# Antibody Fv variants against a bacterial GIY-YIG domain-containing protein

The target was a GIY-YIG domain-containing protein from Bacteria.

Target sequence: MAKRNIYKYDFKLGNKILHSGITNDMERREKEHQIGWPSGHIVQVGNRTTRKAAEDWEDSKHKTITPKQK

Starting Fv, with heavy (H:) and light (L:) chains each numbered sequentially: VH: EVQLVQSGAEVKKPGESLKISCKGSGYTFSSGFTGWVRQMPGKGLEWMGDILPSFSRIYYSEKFKVQVTISADKSISTAYLQWSSLKASDTAMYYCARDAGPYKKGLFYWGQGTLVTVSS VL: DIVMTQTPLSLSVTPGQPASISCRSSQSLLDSDGINYLHWYLQKPGQSPQLLIYEASNRAEGVPDRFSGSGSGTDFTLKISRVEAEDVGVYYCMQSIGNTYTFGQGTKVEIK

Predicted structure:
């Protein structure tokens, strides 16, 4: 049974999502993002999950709203 | 001083492709949304979408999401608006605009506009 | 999308008199952070739009104090206490509460 220790999250400025990502440490990740956006905050999405499931979720978020860069 | 400088006016024919640009200076380009606003002749402002280069995050107005592509090149602090096949109805003024850095959401700074004319 | 409705769509004003423009949104623009994500812009003839008021009531840098914004939630007002010739143009409200933004239709202000 795979460990369920990965958080899925949205990083937001107000109610606008700047980034959707995954982490094993929400507080550290929030502080990392806040270097660039001091007023930003992290909101957890659903429950913790396996790394594979989190990665699949993250890929789906990027595929639908982040086009490939040239 | 924050500045947004857009590429020059374009005269095109239907079916041609086009990519217009918006170069930012006086701020950290990658850490703010740069957006695009359309104004058809004699009409009001329409928000088309924006991009946050740091996270490669792009939002589109539902009206425009299949009609244009928004992109950016962080290395030259430039955002782009692109059509694969122009229509006469794409004739309009196009503005880029951006937020006030990492704290505020809105269109605080505006480019000078790029007039795009599409006619046969 | 959040619908932004401006009234009136056109306004003819005698110089020196006040003017008032209303903006109504289809959803509340007041977020849990206590901020109303509603902004006002002026587009003077032949120019790019410029920010006048941000977050309902804050004047942008360099904007004269005869411009003021008020309101909360779904109803917002831009007031010009004494209209001057340089104030002619089209005024827009815009919401930025969520991921995507929406402008009102615009209000053309002219001098009679």
């Amino acid at each position: 049974m795979a460990k369920r220790n990965i958080y899925k999250y949205d990083f937001k400025l107000g109610n606008k999502i700047l980034h959707s990502g995954i982490t094993n440490d929400m507080e550290r990740r929030e502080k990392e993002h806040q270097i660039g956006w001091p007023s930003g905050h992290i909101v957890q999405v659903g429950n913790r999950t396996t790394r594979k499931a989190a990665e699949d979720w993250e890929d789906s978020k990027h595929k639908t709203i982040t086009p490939k860069q040239k | 001083e924050v500045q947004l400088v857009q590429s020059g006016a374009e005269v095109k024919k239907p079916g041609e492709s086009l990519k217009i640009s918006c170069k930012g200076s006086g701020y950290t380009f990658s850490s703010g949304f740069t957006g695009w606003v359309r104004q058809m002749p004699g009409k009001g402002l329409e928000w088309m979408g924006d991009i946050l280069p740091s996270f490669s995050r792009i939002y589109y107005s539902e009206k425009f999401k299949v009609q244009v592509t928004i992109s950016a090149d962080k290395s030259i602090s430039t955002a782009y608006l692109q059509w694969s096949s122009l229509k006469a109805s794409d004739t309009a003024m196009y503005y880029c605009a951006r937020d006030a850095g990492p704290y505020k959401k809105g269109l605080f700074y505006w480019g000078q506009g790029t007039l795009v004319t599409v006619s046969s | 999308d959040i619908v932004m409705t401006q009234t009136p769509l056109s306004l003819s004003v005698t110089p020196g008199q006040p003017a008032s423009i209303s903006c109504r949104s289809s959803q509340s623009l007041l977020d849990s952070d206590g901020i109303n994500y509603l902004h006002w812009y002026l587009q003077k003839p032949g120019q790019s739009p410029q920010l006048l008021i941000y977050e309902a009531s804050n004047r942008a840098e360099g904007v004269p104090d005869r411009f003021s914004g008020s309101g909360s939630g779904t109803d917002f007002t831009l007031k010009i206490s004494r209209v001057e010739a340089e104030d002619v143009g089209v005024y827009y409200c815009m919401q930025s509460i969520g991921n995507t933004y929406t402008f009102g239709q615009g209000t053309k202000v002219e001098i009679k």

Every structure here was a computed model of the complex, and every binding outcome was a prediction rather than a measurement.

## 1. H:F55Y

The substitution H:F55Y in CDR-H2 was predicted to be deleterious. The phenylalanine had sat among target F11, L18, H19, H33 and W37, a largely aromatic and nonpolar pocket. The variant could not be placed reliably on the target, so poor tolerance of the added hydroxyl was only an inference. The starting design remained the reference.

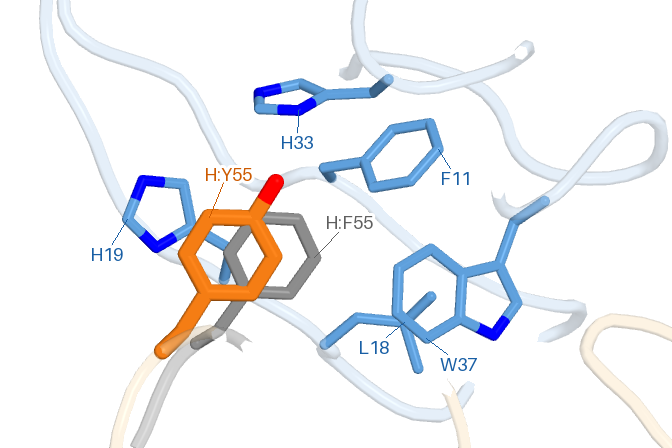
H:F55Y laid onto the reference pose near target F11, L18, H19, H33 and W37, with the old side chain gray, the new one orange and target residues blue. Here and below, any dashes link polar atoms that lie close in one sampled model; a bond that most other predictions lack is treated as absent in the text.

## 2. H:I58P

H:I58P, also in CDR-H2, was inferior by the score and was dropped. The isoleucine had only grazed target I65, and the variant's pose was uncertain. So marginal a contact explained little. Proline restricts the backbone and may have disturbed the neighbors H:R57 and H:Y59, both hydrogen-bonded to the target.

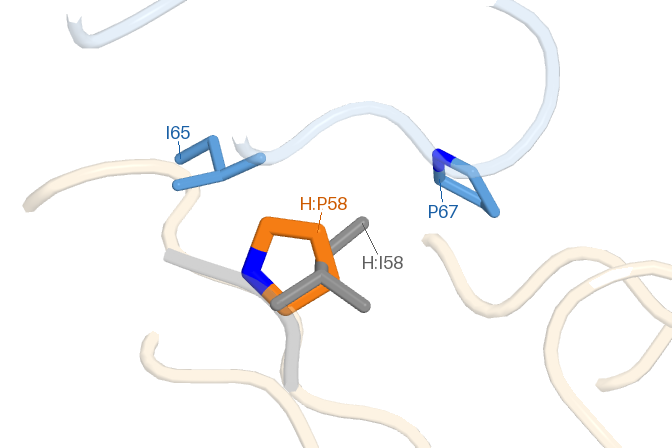
H:I58P with target I65 and P67.

## 3. H:R57F

With H:R57F in CDR-H2, predicted binding was weaker. The arginine had hydrogen-bonded to target S20 and lain against L18, H19 and I65. No dependable pose emerged for the variant, which was set aside. A rigid, nonpolar ring may have suited this partly polar surface less than a flexible, charged chain.

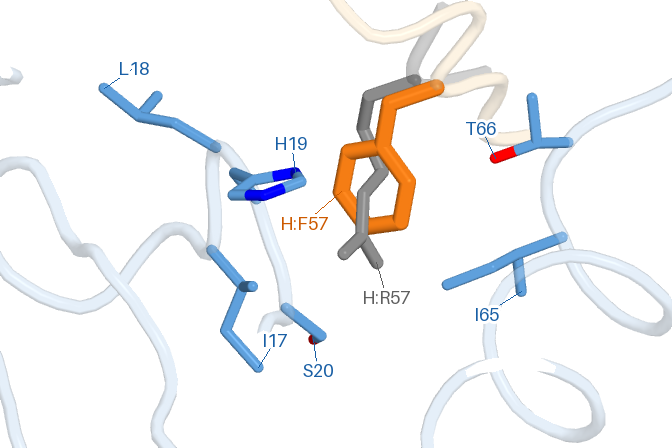
H:R57F laid onto the reference pose near target L18, H19, S20 and I65.

## 4. L:D31I

L:D31I in CDR-L1 was predicted to be beneficial and became the reference. The aspartate had scarcely reached target G14 and N15, whereas isoleucine rested against both. A branched nonpolar side chain probably covered this target loop better, without the cost of stripping water from a carboxylate.

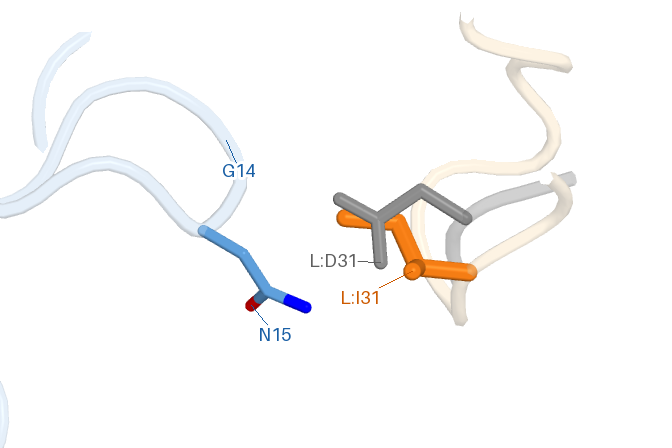
L:D31I beside target G14 and N15.

## 5. H:Y59F

H:Y59F in CDR-H2 was predicted to be neutral, leaving the reference unchanged. Removing the hydroxyl removed a hydrogen bond to the backbone of target I17, but the ring still met K16 and now lay against I17. Elsewhere, H:S31 lost its backbone hydrogen bond to target W37, and H:R57 lost contact with target H19. The hydroxyl appeared dispensable while the six-membered ring remained.

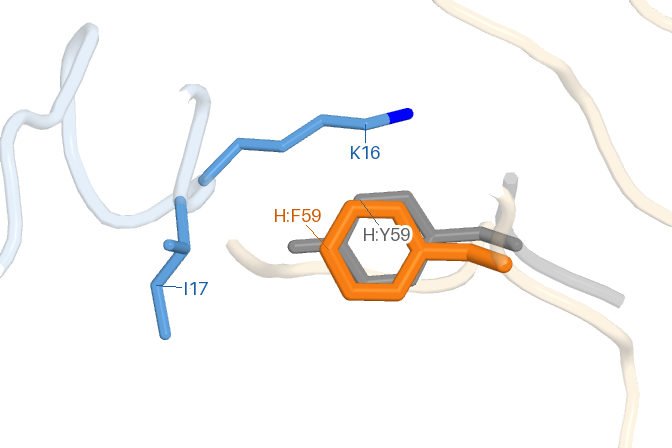
H:Y59F with target K16 and I17.

## 6. L:Y37F

The CDR-L1 variant L:Y37F was expected to be a much weaker binder and was not kept. The tyrosine had made only glancing contact with target G14, and the variant had no trustworthy placement. The contacts did not explain so large an effect. The hydroxyl may have helped organize the antibody's own loops.

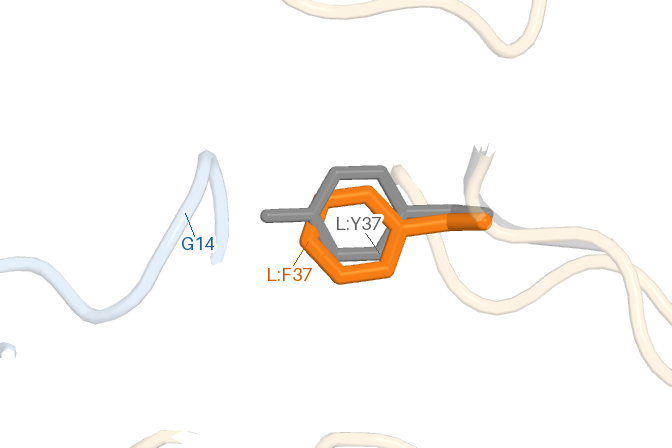
L:Y37F laid onto the reference pose beside target G14.

## 7. H:L52M

H:L52M in CDR-H2 was far inferior by the score and was discarded. Leucine had nestled against target L18 and W37, while the methionine variant gave no reliable complex. Both residues are hydrophobic, which suggested that the compact, branched shape of leucine mattered here.

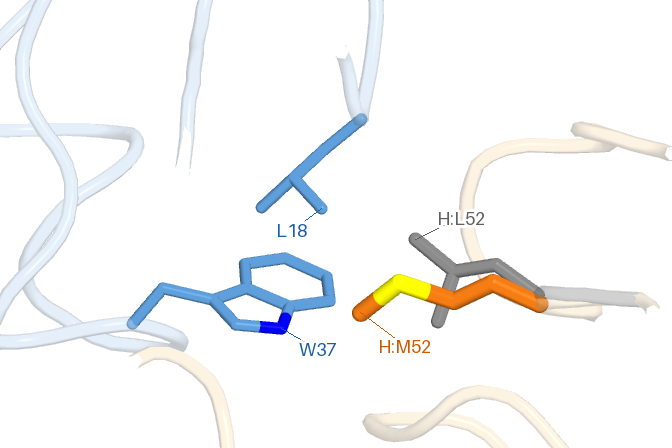
H:L52M laid onto the reference pose with target L18 and W37.

## 8. H:S31M

With H:S31M in CDR-H1, predicted binding was stronger, and the substitution joined L:D31I in the reference. Methionine kept serine's contact and backbone hydrogen bond with target W37 and also reached G36, although H:R57 lost contact with target H19. The added nonpolar surface beside the tryptophan was a plausible source of the gain.

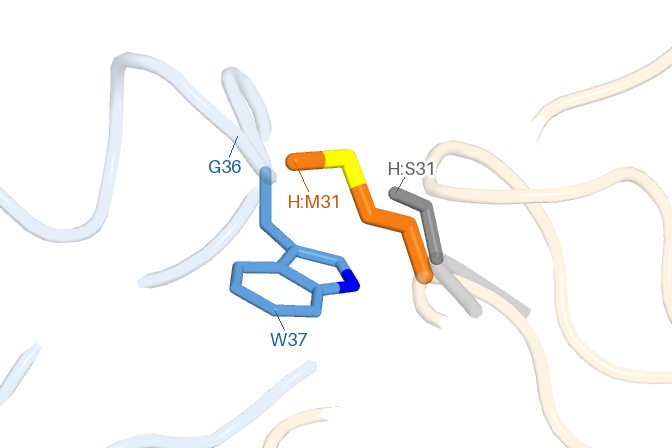
H:S31M beside target G36 and W37.

## 9. H:S56R

H:S56R in CDR-H2 was about level with the reference by the score and was not adopted. Serine had only brushed target I65 and T66, and arginine found no lasting partner. H:Y60 gained a contact with target P67, to no net advantage. This peripheral side chain seemed to contribute little in either form.

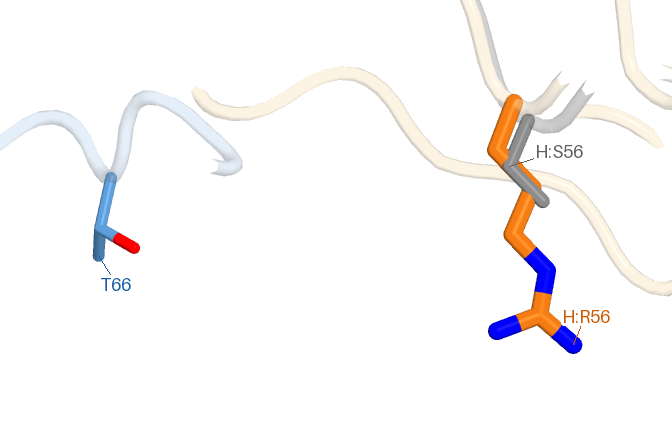
H:S56R near target T66.

## 10. H:M31T

H:M31T left predicted binding about the same, so methionine stayed. Threonine retained the contact and backbone hydrogen bond with target W37 but gave up G36. Reaching G36 was therefore unlikely to be the whole reason for methionine's advantage over serine. Threonine's methyl group may have supplied enough nonpolar surface near W37.

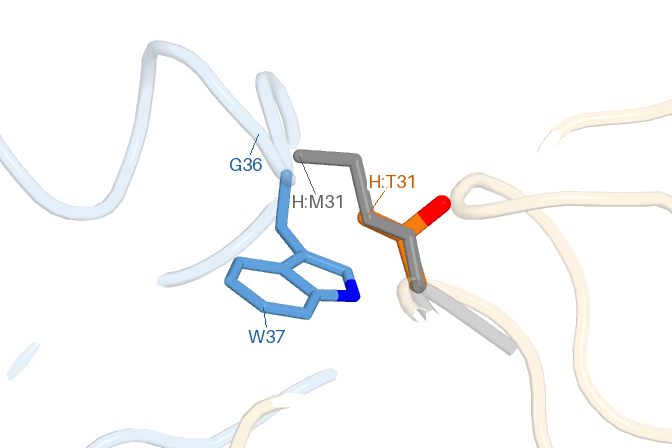
H:M31T with target G36 and W37.

## 11. H:Y59H

H:Y59H was predicted to be strongly deleterious and was not retained. Tyrosine had lain along target K16 and hydrogen-bonded to the I17 backbone, but the variant's binding geometry was unresolved. Since phenylalanine had been tolerated, loss of the hydroxyl was an unlikely cause. The smaller, more polar imidazole was probably a poorer partner for the lysine's hydrocarbon stem.

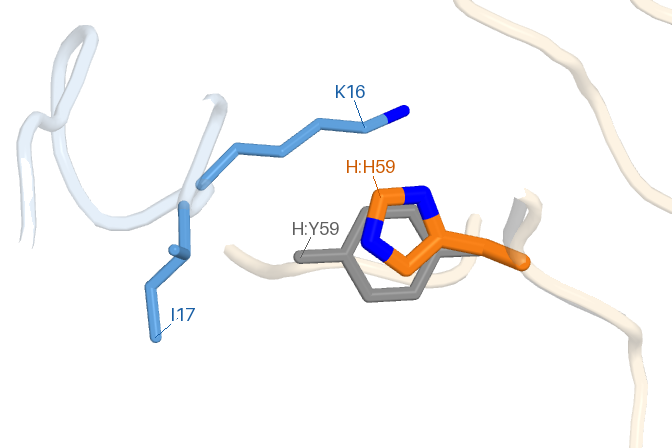
H:Y59H laid onto the reference pose with target K16 and I17.

## 12. H:F55Y

H:F55Y, now made alongside L:D31I and H:S31M, was far inferior to the reference by the score and was dropped. This time contacts could be read. Like phenylalanine, tyrosine met target L18, H19, H33 and W37, and it added a hydrogen bond to H33. However, H:M31 lost its backbone hydrogen bond to target W37. Accommodating the hydroxyl may have cost more in desolvation and fit than the new bond returned.

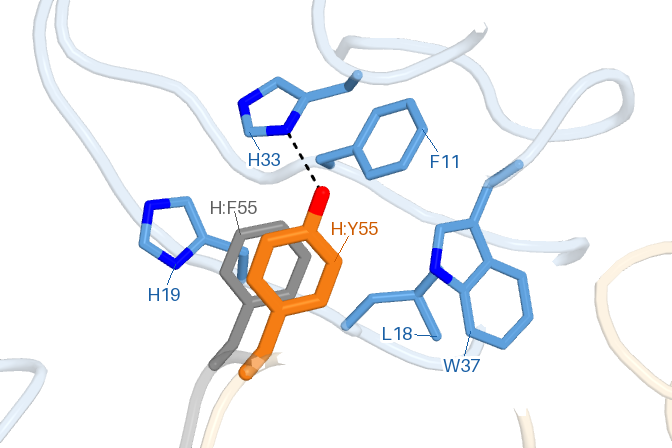
H:F55Y among target F11, L18, H19, H33 and W37.

## 13. L:N99K

For L:N99K in CDR-L3, predicted binding was much weaker, and the reference stood. Asparagine had formed a backbone hydrogen bond with target K16 and a hydrogen bond to the I17 backbone. The variant could not be positioned with confidence. Lysine was probably too long to reproduce that geometry, and it would have brought positive charge close to target K16.

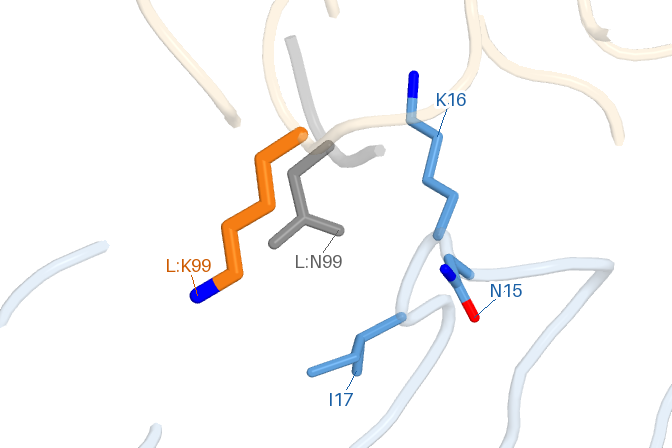
L:N99K laid onto the reference pose near target N15, K16 and I17.

## 14. H:F55S

The H:F55S variant was expected to be a far weaker binder and was set aside. It removed the ring that had contacted target L18, H19, H33 and W37, and no convincing pose remained. Serine presumably left the pocket unfilled. Together with the tyrosine results, this pointed to a need for bulk without a polar tip.

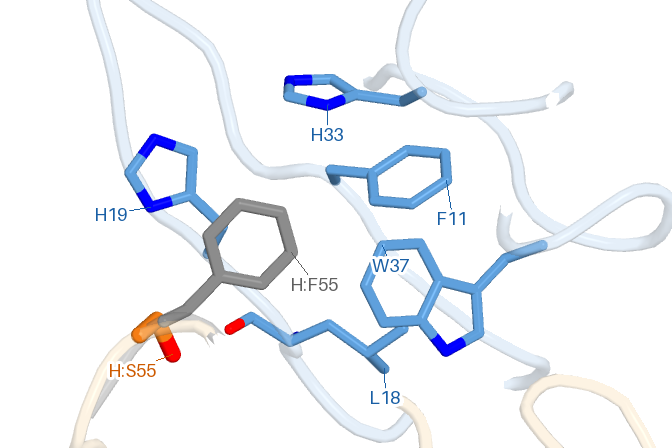
H:F55S laid onto the reference pose among target F11, L18, H19, H33 and W37.

## 15. H:K105V

H:K105V in CDR-H3 was superior by the score and was carried into the reference. Valine contacted target L13 and K16, as lysine had, and L:Y37 now settled against target G14. The substitution likely preserved useful nonpolar contact while removing a positive charge next to target K16. The closer light-chain fit may also have helped.

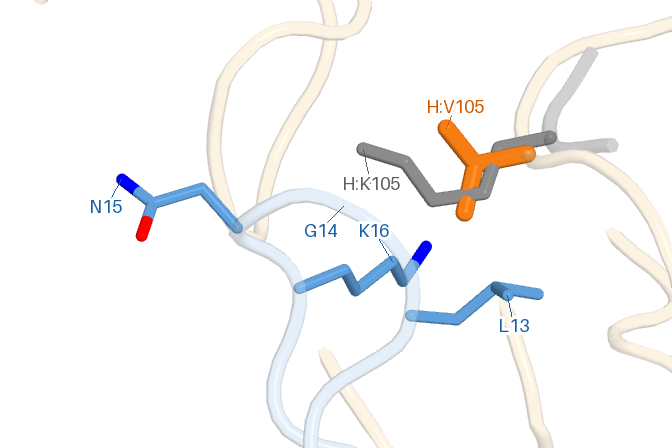
H:K105V with target L13, G14, N15 and K16.

## 16. H:R57K

H:R57K was predicted to be neutral, and arginine was retained. Its hydrogen bond to target S20 gave way to faint lysine contacts with I17, L18, S20 and I65. That bond thus appeared inessential. Given the earlier loss with phenylalanine, flexibility or positive charge seemed the more relevant property.

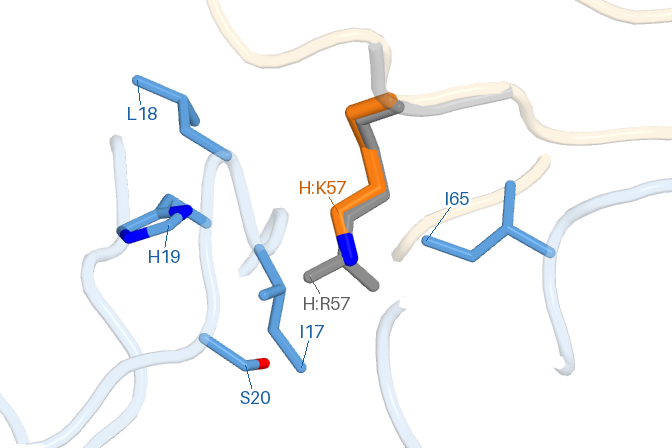
H:R57K near target I17, L18, H19, S20 and I65.

## 17. H:M31K

H:M31K was expected to bind about as well as the reference and did not replace it. Lysine reproduced methionine's contacts with target G36 and W37, including the backbone hydrogen bond, while H:R57 regained contact with target I65. The lysine's methylene groups could plausibly stand in for methionine, with the charge left in solvent.

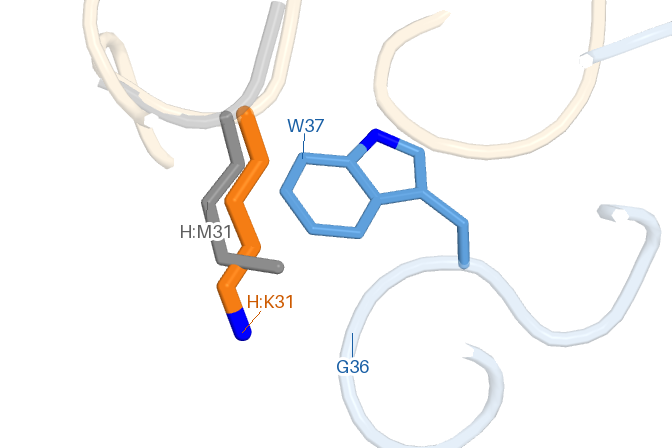
H:M31K beside target G36 and W37.

## 18. H:M31P

H:M31P was predicted to be deleterious, so methionine was kept. Proline maintained the contact and backbone hydrogen bond with target W37 but lost G36, and H:R57 picked up target I65. These contacts did not explain the decline, because threonine had lost G36 without penalty. Proline's constraint on the CDR-H1 backbone was a possible cause.

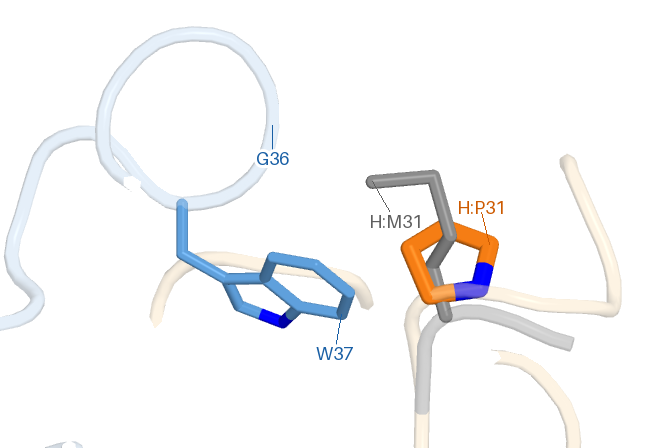
H:M31P with target G36 and W37.

## Final design and target preferences

The best design was variant 15, which combined L:D31I, H:S31M and H:K105V. It was far superior to the starting design by the score, and its interface was modeled with confidence.

Final sequence: VH: EVQLVQSGAEVKKPGESLKISCKGSGYTFSMGFTGWVRQMPGKGLEWMGDILPSFSRIYYSEKFKVQVTISADKSISTAYLQWSSLKASDTAMYYCARDAGPYKVGLFYWGQGTLVTVSS VL: DIVMTQTPLSLSVTPGQPASISCRSSQSLLISDGINYLHWYLQKPGQSPQLLIYEASNRAEGVPDRFSGSGSGTDFTLKISRVEAEDVGVYYCMQSIGNTYTFGQGTKVEIK

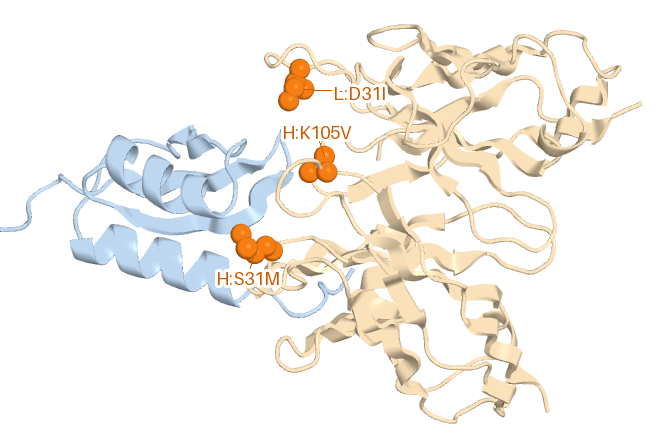
The whole final complex, with the target pale blue, the binder pale orange and side chains that differ from the start as orange spheres.

The modeled interface rested on two adjoining target patches. At the first, around L18, H19, H33 and W37, the predictions favored closely fitting nonpolar side chains: phenylalanine at H:55 and leucine at H:52. H:S54 and H:P102 also contacted target W37 but were not varied. At H:31, methionine was preferred to serine, and threonine or lysine served about as well as methionine.

The second patch ran from target L13 to I17 and centered on K16. That lysine formed a salt bridge with H:D50, hydrogen-bonded with L:Y101 and lay against H:F33, none of which was varied. Around it, the predictions favored asparagine at L:99, tyrosine or phenylalanine at H:59, tyrosine at L:37, and branched hydrophobic residues in place of charged ones at L:31 and H:105. Near target S20, H:57 accepted either arginine or lysine.

The predictions disfavored a hydroxyl-bearing residue at H:55, methionine at H:52, histidine at H:59, phenylalanine at H:57 or L:37, and proline at H:31 or H:58. They also favored keeping lysine away from target K16, at both L:99 and H:105.